# Redesigning a minibinder for Hepatospora eriocheir RPR2

Target, RPR2 (possibly a single domain): MKKNNISVLEQINYLYKLAIKFPENKSFIKKIVNLTNHNQIKLGKLKRTICFKCNKVLILNKNLLMNYIKKESGFGLSRKCTECQSEKFYVFRNKK

Starting binder, 89 residues: MNDMEEVEKMMQELKKMNQEIQEILKEKPLSEEKEVKYILLTSEIQEAFMRLIIVRNMLQDPDGDEEEYRKLFKIAKKEFEEVEKEMKQ

Co-folded model of the target and the binder:
Amino acid sequence: MKKNNISVLEQINYLYKLAIKFPENKSFIKKIVNLTNHNQIKLGKLKRTICFKCNKVLILNKNLLMNYIKKESGFGLSRKCTECQSEKFYVFRNKK
Amino acid sequence: MNDMEEVEKMMQELKKMNQEIQEILKEKPLSEEKEVKYILLTSEIQEAFMRLIIVRNMLQDPDGDEEEYRKLFKIAKKEFEEVEKEMKQ
């Protein structure tokens, strides 16, 4: 663990739960971002579940849309936050 | 059950499990271990769902690469089974 990470990780988990419970309160995700930056913590798997533009948890079938993309270089996925329309593209490399 | 029906069933089950997790996380109290588990499961569900979207589109593509979709489907099945296992614990 890096530095005093147990307490910080506990705070992050609690803030994440609050962000799910109170999705209109953007302060919880903003606080997570501040904690991770200040303490040099990587969110890992949680990172994809957060829209950093509108500071909300992305919930499948509510505010997260995923669409297939077929590209000349391969295939991929679009992940779109329907709250702010922010879209991120994940391209899987072509198989050879 | 054919592959398309299996993919759609798995996708529906992932949506249902995700809804259950959201409800569980709104309830209190949970141990910290259980909270972390359910939070991480939301990410695992999204990964499995993502792969199933890709598989579904490949099954519908007349030019689709059978080797590629079978590989991804195998991965998605494994991810789905792991999520189901975690939900039961």

The site on RPR2 spans a helical surface (including E10, Y16, K17, I20, K21, K45 and R48), the V57–N61 loop, and strands carrying M66, Y68, F75, L77, R79 and F92. The binder meets it mainly through the second of its three helices.

All structures and binding effects here come from computation, not measurement. Each mutant is built on, and compared with, the best design so far, called the working design.

## K26Q

What follows from removing a positive charge in binder helix 1?

Prediction: The mutant comes out ahead and becomes the working design. Both side chains only graze target I20 and K21, while binder M50 gains contacts with target M66 and R79. Less repulsion from K21 is possible, but the contacts do not establish a cause.

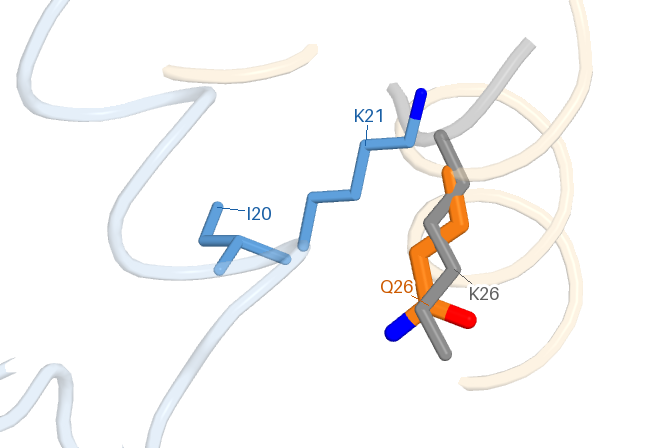
K26Q beside target I20 and K21, with the old side chain gray, the new one orange and target residues blue. Dashes in these pictures mark polar contacts in a single prediction; the text counts only contacts that most of the models share.

## Q46A and F49N

How does helix 2 respond to two smaller side chains?

Prediction: The mutant underperforms badly in silico and is dropped. Binder Q46 had hydrogen-bonded to target R79 and the L58 backbone, and F49 had rested against target L60 and M66. The mutant cannot be placed reliably, so neither its contacts nor each change's share is known.

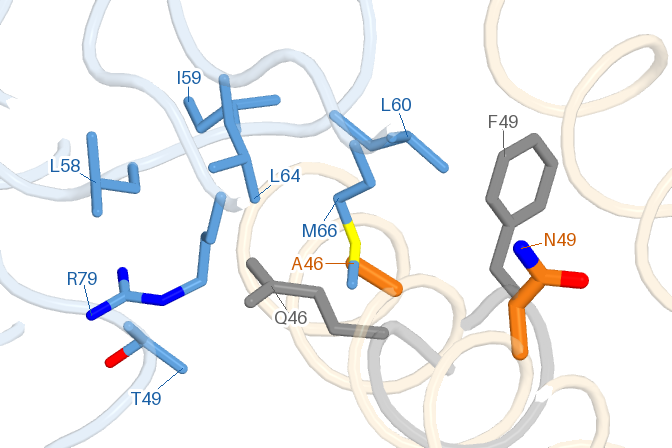
Q46A and F49N with target T49, L58, I59, L60, L64, M66 and R79.

## L72V

Does shortening this helix 3 leucine matter?

Prediction: Expected affinity holds level, and L72 stays. Valine loses the leucine's contact with target F75, which therefore seems dispensable.

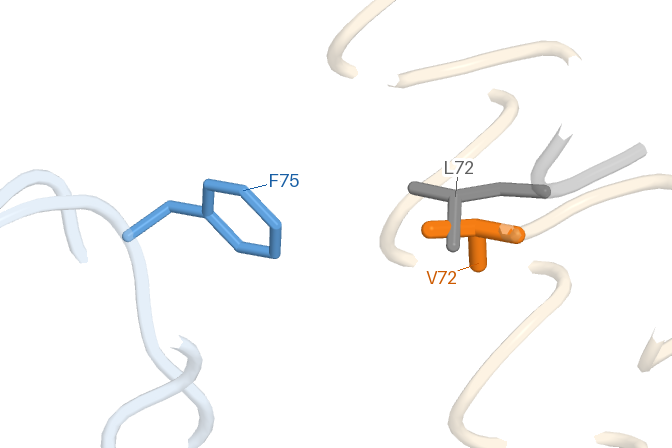
L72V near target F75.

## M50A

What if a helix 2 methionine shrinks to alanine?

Prediction: The change is expected to enhance affinity and is kept. Methionine touched target M66, L77 and R79, whereas alanine reaches only M66. Binder E47 now forms a salt bridge with R79, while binder Q46 loses its hydrogen bond there. A small residue may let the helix settle better against the strands.

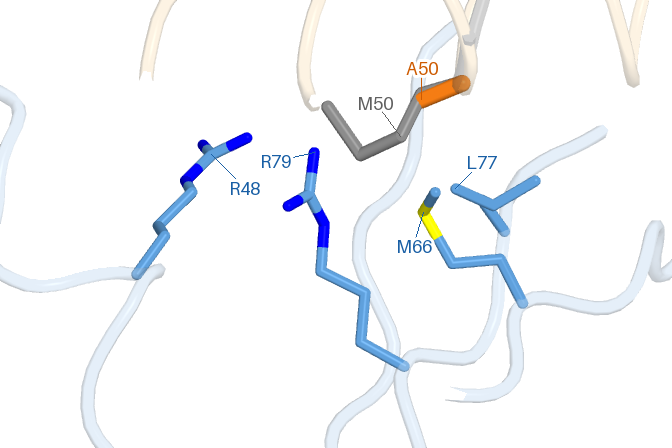
M50A with target R48, M66, L77 and R79.

## L72A

How does alanine fare at binder position 72?

Prediction: It ties with the working design and is set aside. Contact with target F75 gives way to a faint one with target N94, again suggesting that the leucine contributes little.

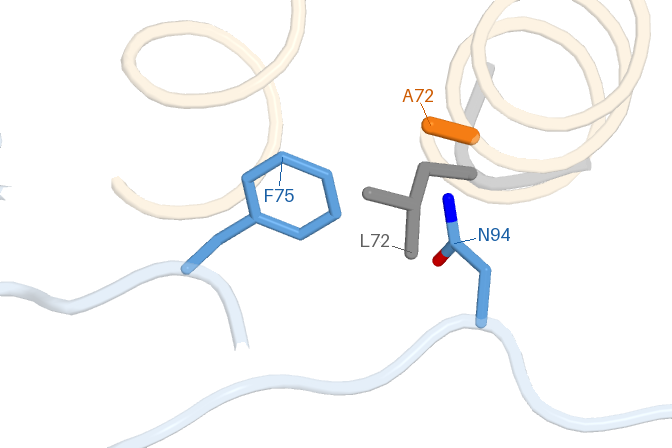
L72A near target F75 and N94.

## K15S, E35D, Q46Y and L72T

What do four changes across all three helices achieve?

Prediction: Modelled binding is about the same, and none is kept. Binder Y46 spreads over target L58, L60 and M66 and adds a hydrogen bond to the L60 backbone. D35 preserves the salt bridge to target K17, T72 hydrogen-bonds to target N94, and S15 loosens its hold on target N61. Binder F49 and A50 both lose target M66, so gains and losses may cancel.

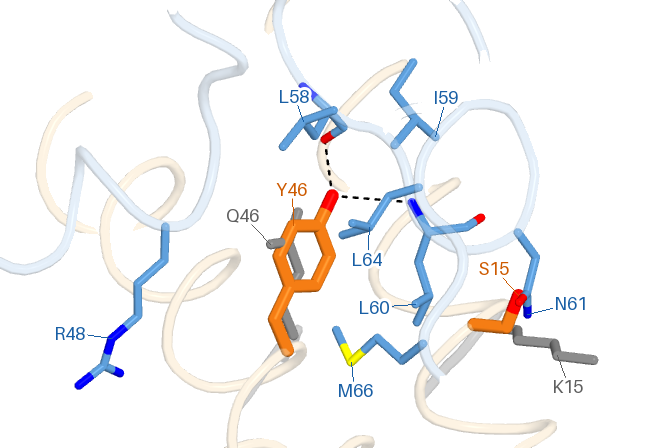
Q46Y and K15S with target R48, L58, I59, L60, N61, L64 and M66.

## F49I

Can isoleucine stand in for phenylalanine in helix 2?

Prediction: The mutant falls far behind in the prediction, so F49 stays. Isoleucine touches the same target residues, L60 and M66, and the contacts alone do not explain the drop. The broad, flat ring probably fills this hydrophobic patch better, which would also fit the result for the F49N pair.

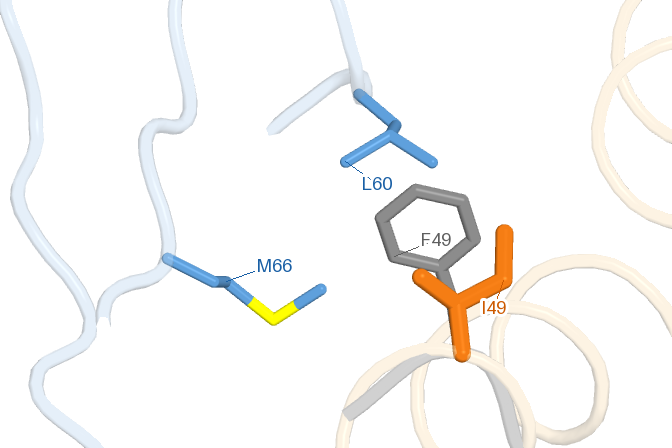
F49I against target L60 and M66.

## N57G

What happens without a side chain here, late in helix 2?

Prediction: The mutant outperforms the working design in silico and replaces it. Asparagine lay against target Y68, which glycine hardly reaches. Binder I53 now engages target N67 and Y68, and A50 reaches target L77. Glycine usually destabilizes helices, but here it may permit a closer fit.

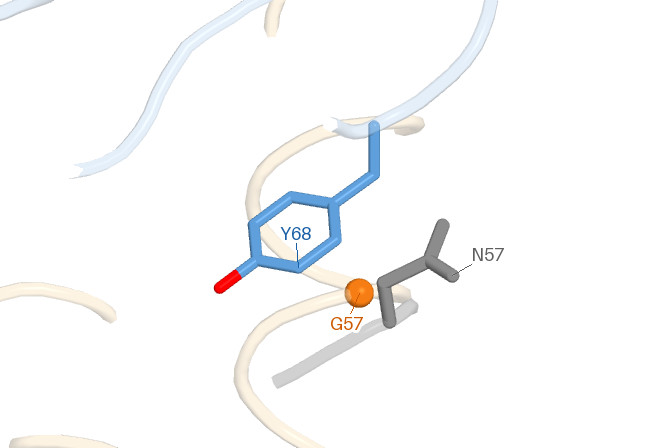
N57G beside target Y68.

## Q26M and E32D

What comes of methionine in helix 1 and a shorter acid in helix 2?

Prediction: Computed affinity hardly moves, and neither change is kept. Binder M26 makes firmer contact with target K21, but D32, like the glutamate before it, leaves a negative charge near target E10.

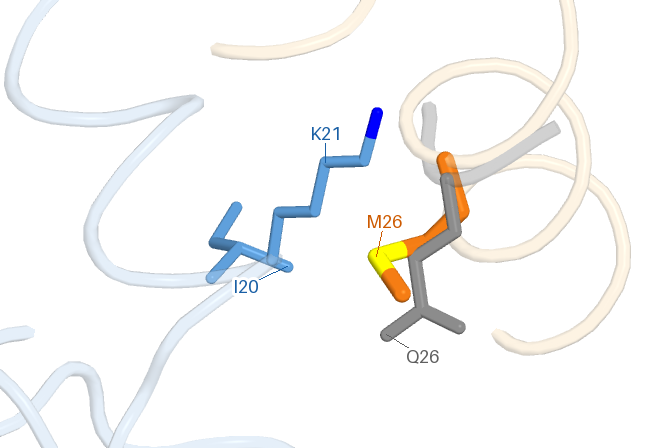
Q26M near target I20 and K21.

## Q26Y and E35W

How do two large aromatic residues fare?

Prediction: The pair makes little difference in silico and is dropped. Binder Y26 leans on target K21, and W35 covers target N13, Y16, K17 and I20. The added surface may merely compensate for the lost salt bridge to K17.

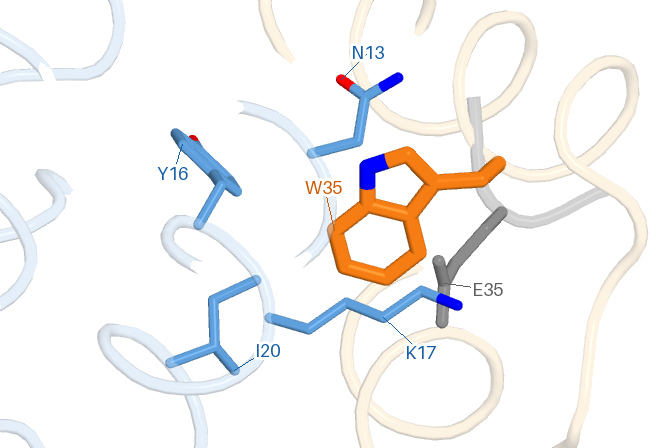
E35W with target N13, Y16, K17 and I20.

## E32A and L40A

What is the effect of two alanines early in helix 2?

Prediction: They are expected to enhance affinity, and both are kept. Binder A32 still touches target E10, without the like charge. Position 40 gives up only a marginal contact with target L46, and the backbone of binder K28 gains a hydrogen bond to target K17. Relief of repulsion is plausible, though neither change is tested alone.

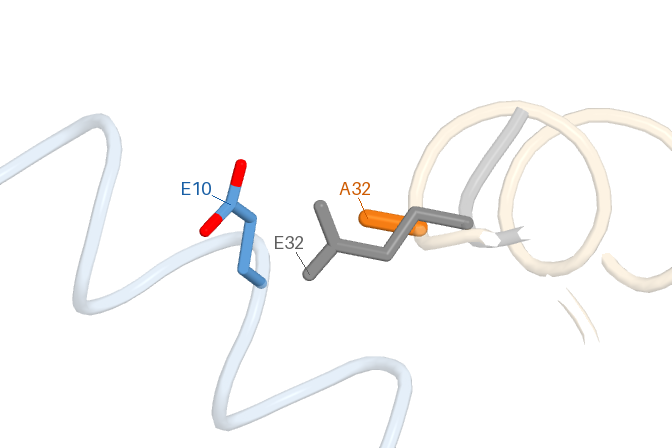
E32A beside target E10.

## S43A

Does this helix 2 serine need its hydroxyl?

Prediction: The mutant draws level in silico, and S43 stays. Both residues sit against target K45, so the hydroxyl appears to add little.

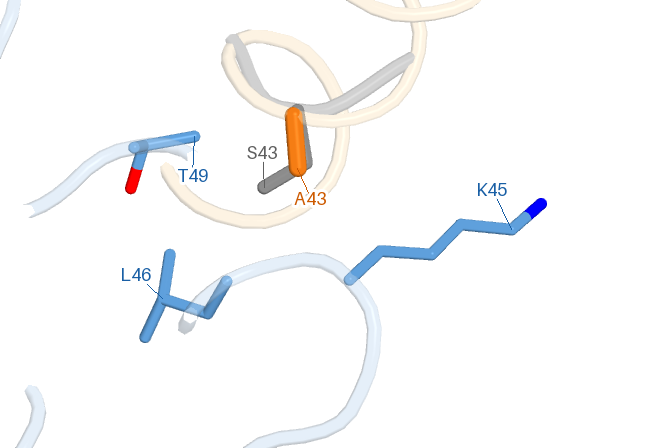
S43A with target K45, L46 and T49.

## I54L

Does moving the side-chain branch matter at this helix 2 position?

Prediction: Expected affinity is similar, so I54 remains. Leucine keeps target L77 and F92 and adds F75 and G76. Either hydrophobic shape seems to serve.

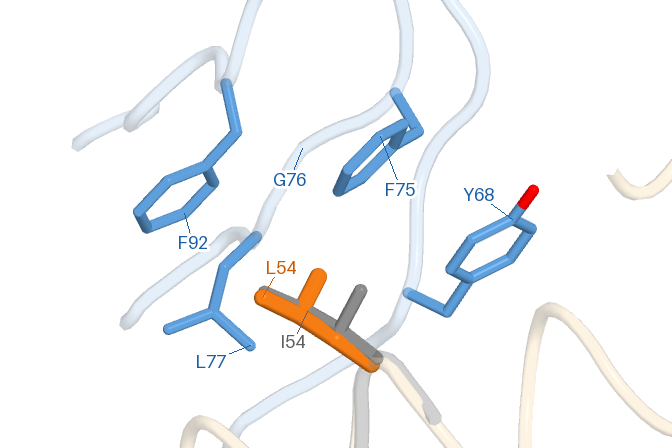
I54L with target Y68, F75, G76, L77 and F92.

## D63N

What if an aspartate in the loop after helix 2 loses its charge?

Prediction: The mutant comes out neither ahead nor behind and is set aside. The salt bridge to target K70 disappears, suggesting that this pairing is worth little.

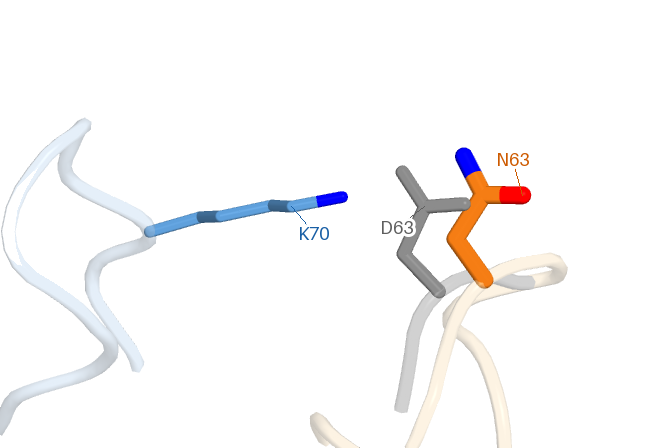
D63N near target K70.

## I53Y

How does a bulkier, aromatic residue fare at this point in helix 2?

Prediction: The change is expected to reduce affinity and is dropped. Tyrosine hydrogen-bonds to the backbone of target M66 but loses target Y68. Binder Q46 and A50 also lose target L64 and L77, respectively, so the ring may disturb the helix's seating.

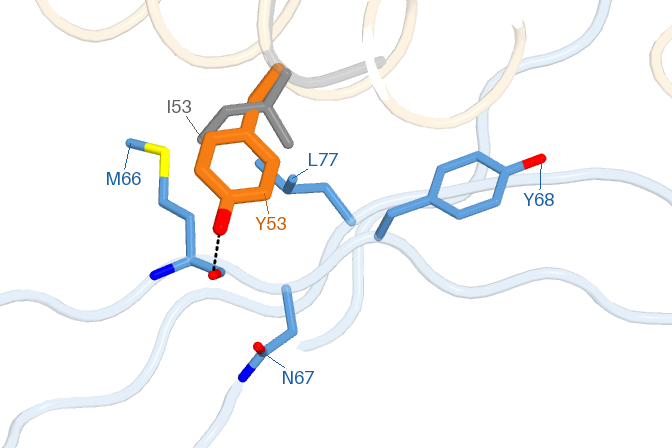
I53Y with target M66, N67, Y68 and L77.

## A50I and E68Q

What follows from more bulk in helix 2 and one less charge in helix 3?

Prediction: The mutant underperforms in silico, and neither change is kept. Binder Q68 gains target F75, while I50 touches target M66 and L77 just as alanine did. The salt bridge from binder E47 to target R79 is lost. Crowding at position 50 would agree with M50A, but E68Q may contribute.

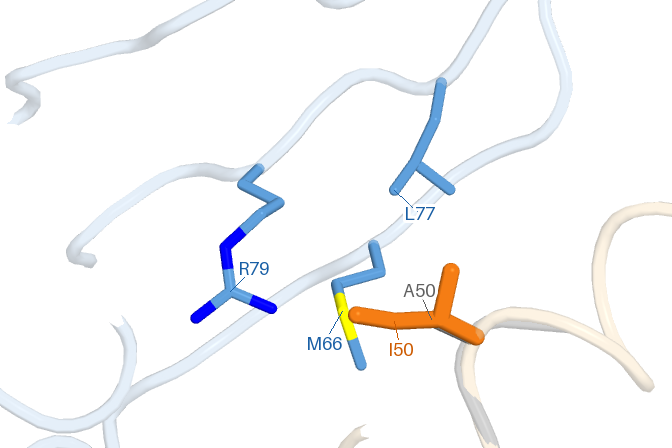
A50I with target M66, L77 and R79.

## R70K

Does swapping basic residues in helix 3 matter?

Prediction: Modelled binding is essentially unchanged, and binder R70 stays. Neither side chain makes lasting contact with the target.

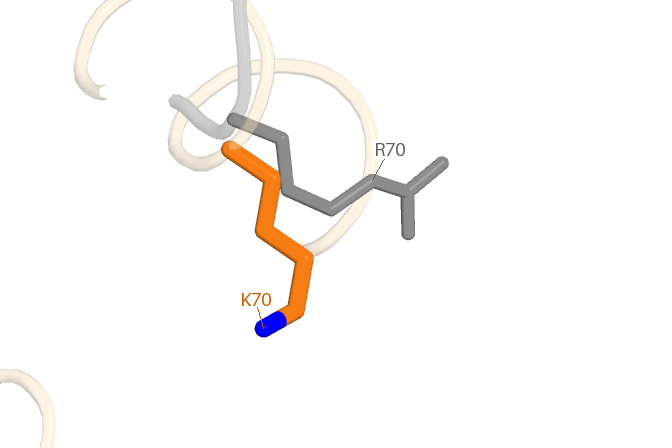
R70K, with no target residue close enough to draw.

## Q22F, Q26K, I39V and Q46N

What results from two changes each in helices 1 and 2?

Prediction: The mutant comes out ahead, and all four are kept. Binder F22 extends from target I59 to I20 and V57, plausibly burying more hydrophobic surface. V39 retains target N13, Y16 and L46, and binder T42 gains a hydrogen bond to Y16. N46 hydrogen-bonds to target R79 instead of the L58 backbone. K26 returns, touching target K21, which weakens the idea that its charge is harmful. No single change can take the credit.

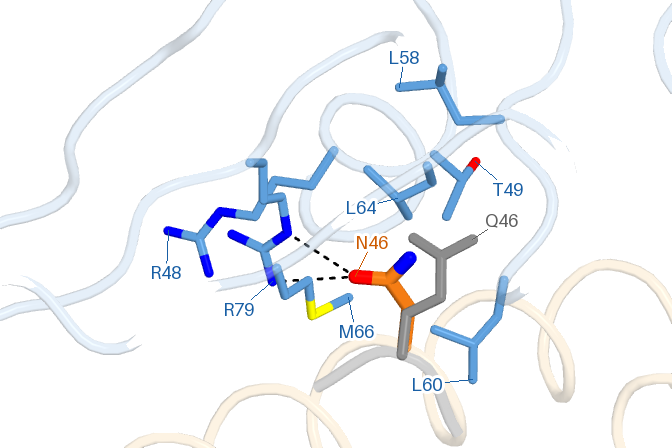
Q46N with target R48, T49, L58, L60, L64, M66 and R79.

## The resulting design

The best design overall: MNDMEEVEKMMQELKKMNQEIFEILKEKPLSAEKEVKYVALTSEINEAFARLIIVRGMLQDPDGDEEEYRKLFKIAKKEFEEVEKEMKQ

It carries Q22F, E32A, I39V, L40A, Q46N, M50A and N57G. It comes out far ahead of the start in the prediction, with a confidently modelled interface.

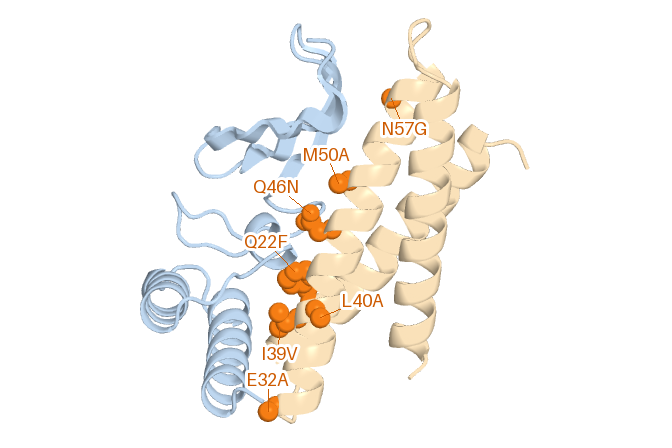
The whole complex, with the target pale blue, the binder pale orange and side chains that differ from the start as orange spheres.

## What RPR2 wants from a binder

The predictions favor a closely seated helix 2, with phenylalanine at binder position 49 against target L60 and M66. They favor isoleucine at 53 and either isoleucine or leucine at 54 over the target's strands, with small residues at 50 and 57.

On evidence from combined changes, they also favor phenylalanine at binder position 22, near target I20, V57 and I59, and a neutral residue at 32, opposite target E10. Position 46 accommodates several hydrogen-bonding side chains. Binder E35, E44 and E47 complement target K17, K45, R48 and R79, though their individual value is not established. Binder positions 43, 63, 70 and 72 tolerate the changes tried.

The predictions argue against losing the ring at 49, placing tyrosine at 53 or adding bulk at 50. Extra contacts alone do not reliably improve expected affinity.